# Reading a nanobody interface through its substitutions

The target is a D-isomer specific 2-hydroxyacid dehydrogenase catalytic domain-containing protein from Blastopirellula.

Target sequence: MKIVYFTRDLLFPSKAQHAARMGGVTLQLVGSPQQCADAVDDDTHRVVVDLGSTSEPLADLAAALLAKKPELDLIAYGPHVQTDRLADAKSAGFRTMSNGQVHSGMNVVFGE

Starting nanobody, numbered sequentially along the chain: EVQLVESGGGLVQAGGSLRLSCVASGITVEDAVLAWYRQPPGNERDWVATIIQSIVTYADSVKGRFTVSRDNAKNTLYLQMNSLEPEDTATYYCWDHHNKIWGQGTLVTVSS

Every structure and outcome here is a computational prediction about the interface, with nothing measured.

## CDR1 and the base of CDR3

Should we expect E30K/D31E/W95R to leave binding intact, or change it? The prediction is a change for the better over the starting design. In the binder's CDR3, W95 only grazes target P70, whereas R95 forms a salt bridge with E71 in the same target loop. CDR1 positions 30 and 31 make no lasting contact before or after. The charge pair is a tempting explanation, but this trial cannot separate the three substitutions. All three carry forward into the reference, the best design so far.

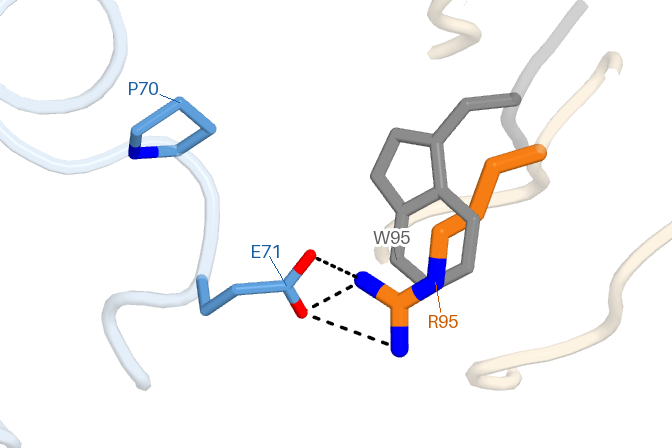
W95R beside target P70 and E71, with the old side chain gray, the new one orange and target residues blue. The close-ups each come from a single predicted structure, whose polar contacts are dashed; only those that persist from model to model count as bonds in the text.

## CDR2 and the target's helices

What does I55Y do to the interaction? It is predicted to loosen it greatly, so the reference stands. The binder's I55 rests against target A59, D60 and A63, and the tyrosine variant cannot be placed reliably. A large ring may not fit so close to a helix.

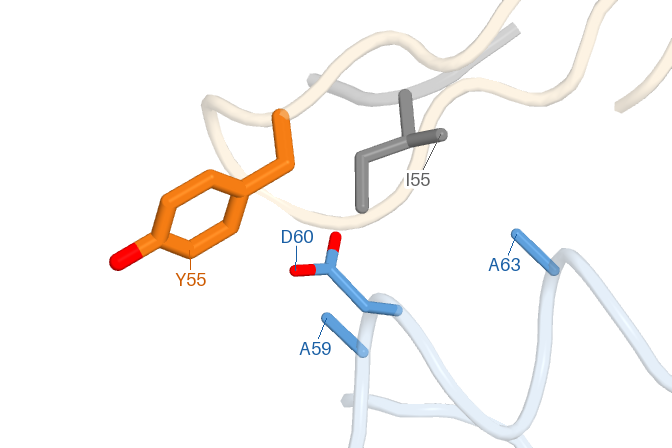
I55Y with target A59, D60 and A63.

Does Q53N raise predicted binding? No, it lowers it sharply, and Q53 stays. This binder glutamine touches target S91 and hydrogen-bonds to it, while the asparagine variant has no dependable binding geometry. Asparagine offers the same amide on a chain one carbon shorter, which suggests that reach matters.

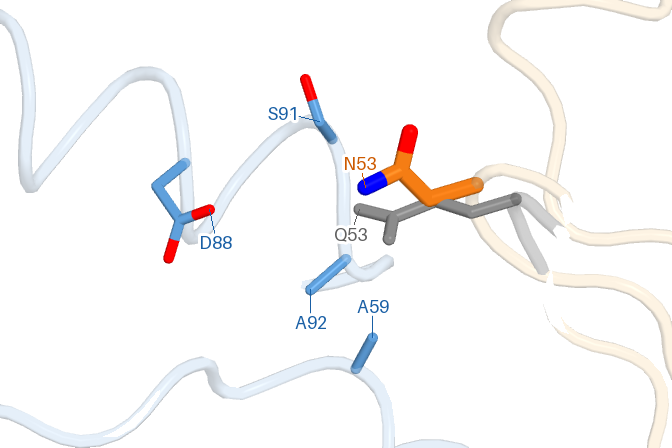
Q53N with target A59, D88, S91 and A92.

Is the T57I variant predicted to bind worse than the reference? No, far better, and it becomes the new reference. The binder's T57 touches target A63 and A67; isoleucine keeps both and adds L66. Exchanging a hydroxyl for more hydrocarbon probably suits this nonpolar helix face. Elsewhere, binder V33 and Y37 gain contact with target A92 and E71 respectively, while binder W47 loses target A67.

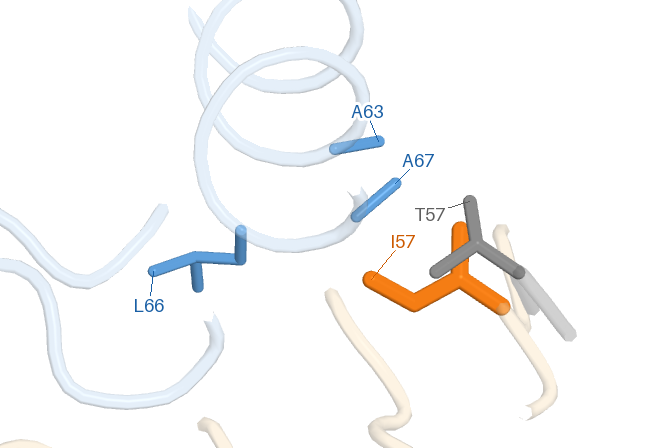
T57I with target A63, L66 and A67.

## CDR3, CDR2 and the target's loops

Should we expect I52L/R95N/H97Y to change binding? It leaves predicted binding about the same, and the reference is kept. In CDR2, L52 retains target A59, A62 and A92 but loses A63. In CDR3, N95 gives up the salt bridge to target E71, while Y97 keeps target L66 and adds G93 and a hydrogen bond to the L72 backbone.

Nearby, binder Q53 and H98 gain hydrogen bonds to target D88 and K90 respectively, while binder V33 and Q53 lose packing. Gains and losses may cancel, though their separate effects are unknown.

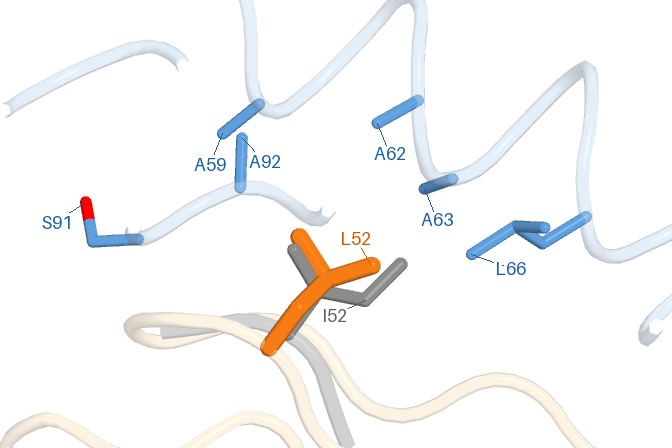
I52L with target A59, A62, A63, L66, S91 and A92.

What does H97R do to the interaction? It tightens the modelled interaction and joins the reference. The binder's H97 leans on target L66. Arginine keeps that contact, extends to target L74 and G93, and hydrogen-bonds to the backbone of L72 and G93. It plausibly does two jobs, with its long stem covering nonpolar surface and its tip donating hydrogen bonds to backbone carbonyls. Binder H98 loses a contact with the target's own R95.

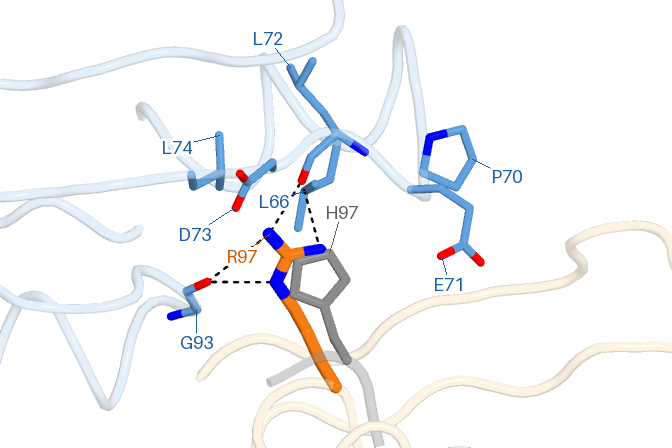
H97R with target L66, P70 through L74, and G93.

Does Q53E/R95W/H98F raise binding? No, predicted binding falls, and none of these is kept. Binder E53 preserves the contact with target A59 and the hydrogen bond to S91, but brings a negative charge near target D88. Binder W95 loses the salt bridge, and F98 adds target G93 to the existing K90 contact. Repulsion between the two acids is a reasonable suspect, although it is not tested alone.

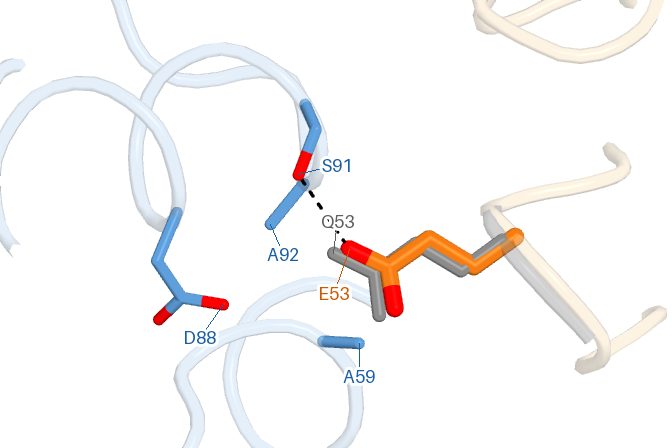
Q53E with target A59, D88, S91 and A92.

Is the R95N variant worse at binding than the reference? No, the two are predicted to be comparable, and R95 stays. Target E71 loses both its salt bridge with binder R95 and its hydrogen bond with framework Y37. Meanwhile, binder H98 gains a hydrogen bond to the target's K90 backbone and contact with G93. Either these compensate, or the salt bridge contributes little, as is common when water competes for charged groups.

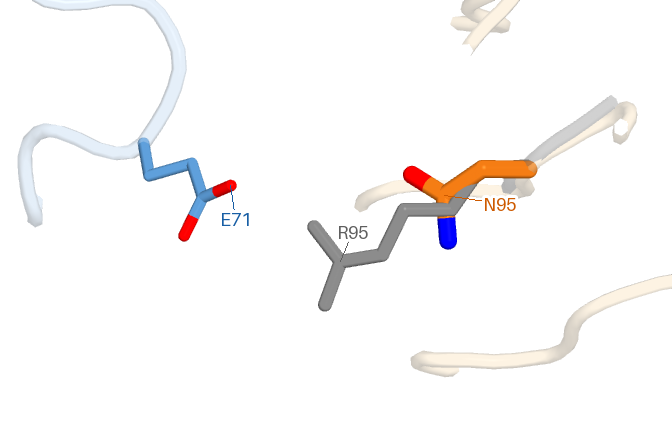
R95N with target E71.

## CDR1 and position 95

Should we expect V33Y to leave binding intact? No, predicted binding changes greatly for the worse, so V33 remains. This small CDR1 side chain lies against target G93, and with tyrosine no trustworthy arrangement of the complex emerges. Glycine lets a partner come close to the backbone, so there may be little room for a ring.

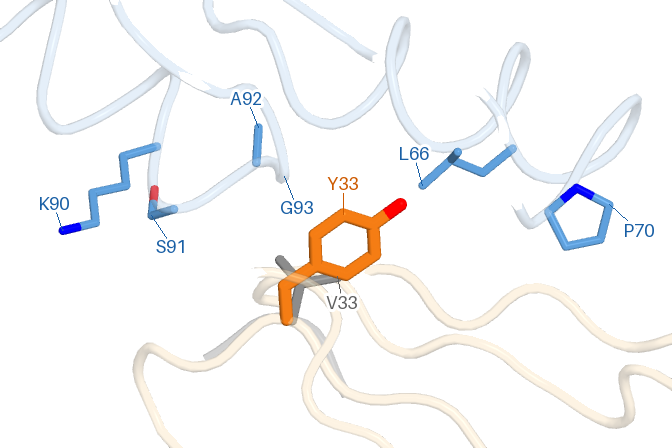
V33Y laid onto the reference's pose, with target L66, P70 and K90 through G93.

What does E31N do to the interaction? Nothing notable: the predicted interaction holds, and the reference is unchanged. Either binder side chain only brushes target S91, which may explain the indifference to charge. The salt bridge between binder R95 and target E71 also disappears in this model, again without an evident cost.

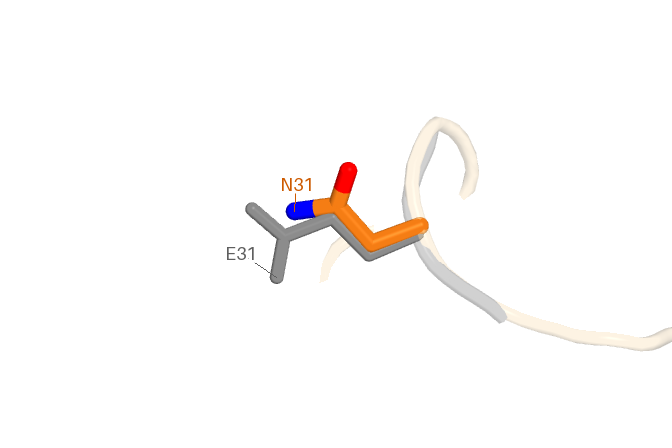
E31N, with no target residue near enough to be drawn.

Does K30G/E31D/R95W raise binding? No, predicted binding is flat, and the reference stands. Binder position 30 still has no stable partner, position 31 still skims target S91, and W95 drops the salt bridge to target E71. Notice that positions 31 and 95 return to their starting residues without a clear penalty. The contacts therefore leave the first trial's gain without a firm explanation.

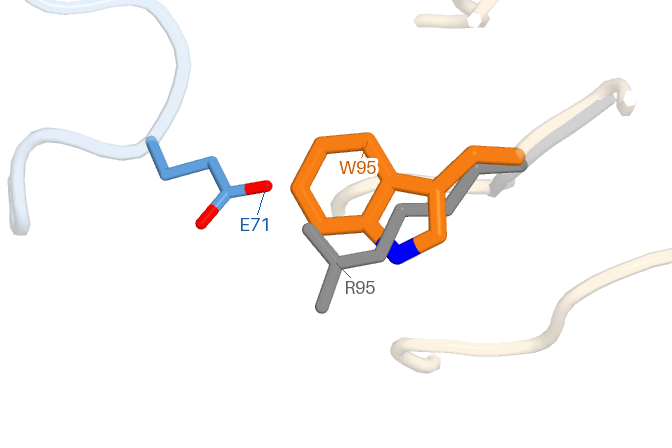
R95W with target E71.

## The helix-facing side of CDR2

Is the Q53F variant predicted to bind worse than the reference? Yes, far worse, and it is set aside. The binder's phenylalanine touches target A59, S91 and A92, but cannot make glutamine's hydrogen bond to S91. Binder H98 gains contacts with the target's K90 backbone and G93, without rescuing the result. Extra packing seems a poor replacement for a well-placed polar group here.

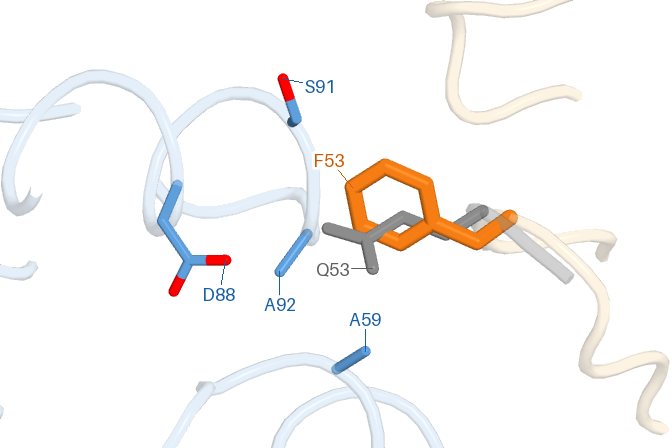
Q53F with target A59, D88, S91 and A92.

Should we expect I52V/Q53L/I55R to change binding? Yes, the prediction is much worse, and the reference is retained. The binder's two isoleucines together cover target A59, D60, A62, A63 and A92, while Q53 bonds to target S91. The variant cannot be positioned with confidence, so its contacts are unknown. It shrinks one nonpolar side chain, removes an amide and introduces a long charged residue, any of which might be responsible.

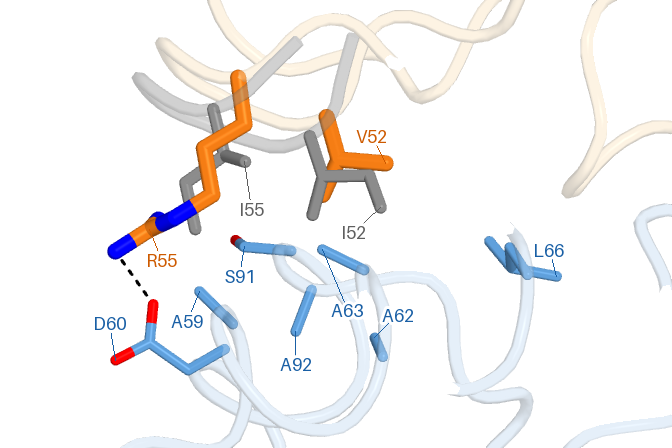
I52V/I55R with target A59, D60, A62, A63, L66, S91 and A92.

What does I57E do to the interaction? It loosens the predicted interaction severely, so I57 stays. The binder's glutamate still touches target A63 and A67 but loses L66, and it probably pays to shed water against this nonpolar surface. Binder W47 regains target A67, while binder Q53 loses target A59. Together with T57I, this suggests that position 57 needs a hydrophobic side chain that reaches the target's leucine.

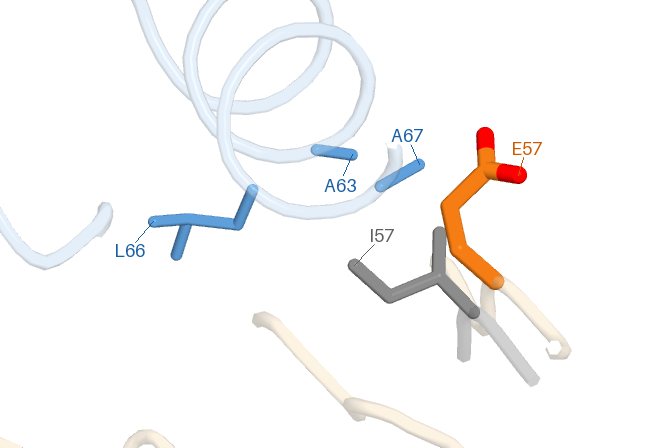
I57E with target A63, L66 and A67.

## Around target S91 and G93

Does R97Y raise predicted binding? No, it lowers it steeply, and R97 is kept. The binder's tyrosine holds on to target L66, G93 and the hydrogen bond to the L72 backbone, but loses L74 and the hydrogen bond to G93. Binder H98 trades packing against target K90 for a bond to its backbone and contact with G93 and F94. A single hydroxyl on a rigid ring apparently cannot link the two stretches of target backbone as arginine's several donors can.

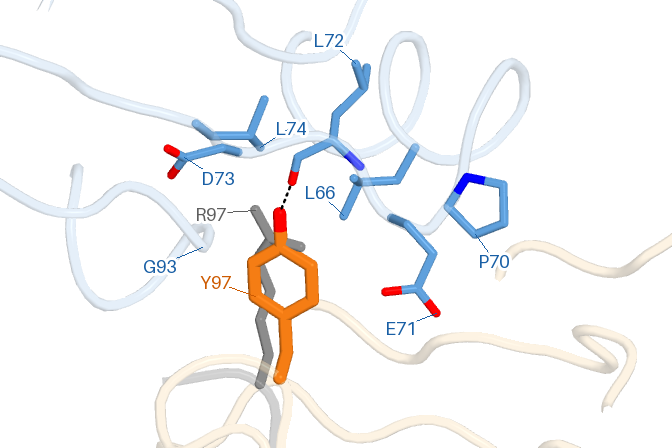
R97Y with target L66, P70 through L74, and G93.

Is the Q53Y variant worse at binding than the reference? Yes, it is predicted to be far worse, and Q53 remains. The binder's tyrosine lies against target A59 and S91 but, despite its hydroxyl, makes no hydrogen bond to S91. Binder H98 gains the same contacts as with Q53F. The likely lesson is that a polar group helps here only at a suitable distance and angle.

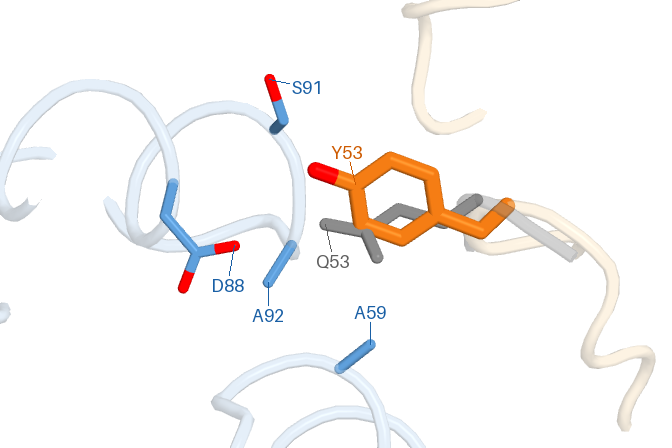
Q53Y with target A59, D88, S91 and A92.

## The whole interface

The best design overall carries E30K/D31E/T57I/W95R/H97R and is predicted to bind far better than the start, with a confidently modelled interface.

Final sequence: EVQLVESGGGLVQAGGSLRLSCVASGITVKEAVLAWYRQPPGNERDWVATIIQSIVIYADSVKGRFTVSRDNAKNTLYLQMNSLEPEDTATYYCRDRHNKIWGQGTLVTVSS

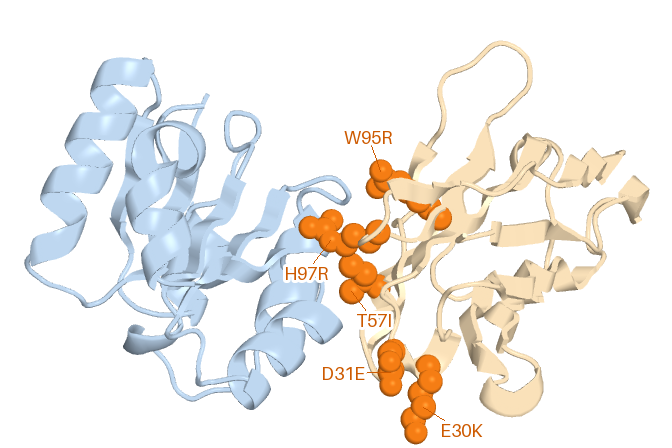
The final complex, with the target pale blue, the binder pale orange and side chains that differ from the start as orange spheres.

What does this target want from a binder? The predictions favor aliphatic side chains against its alanine-rich helix from A59 to A67, supplied by binder I52, I55 and I57, with the clearest evidence at 57. They favor arginine at binder position 97, packing against target L66 and L74 while bonding to the backbone of L72 and G93. At binder position 53 they favor glutamine, which is neutral beside target D88 and long enough to bond to S91.

Binder positions 30, 31 and 95 appear tolerant, and the salt bridge to target E71 looks optional. The predictions argue against tyrosine at binder positions 33, 55 or 97, a negative charge at 57, and a shorter amide or an aromatic ring at 53.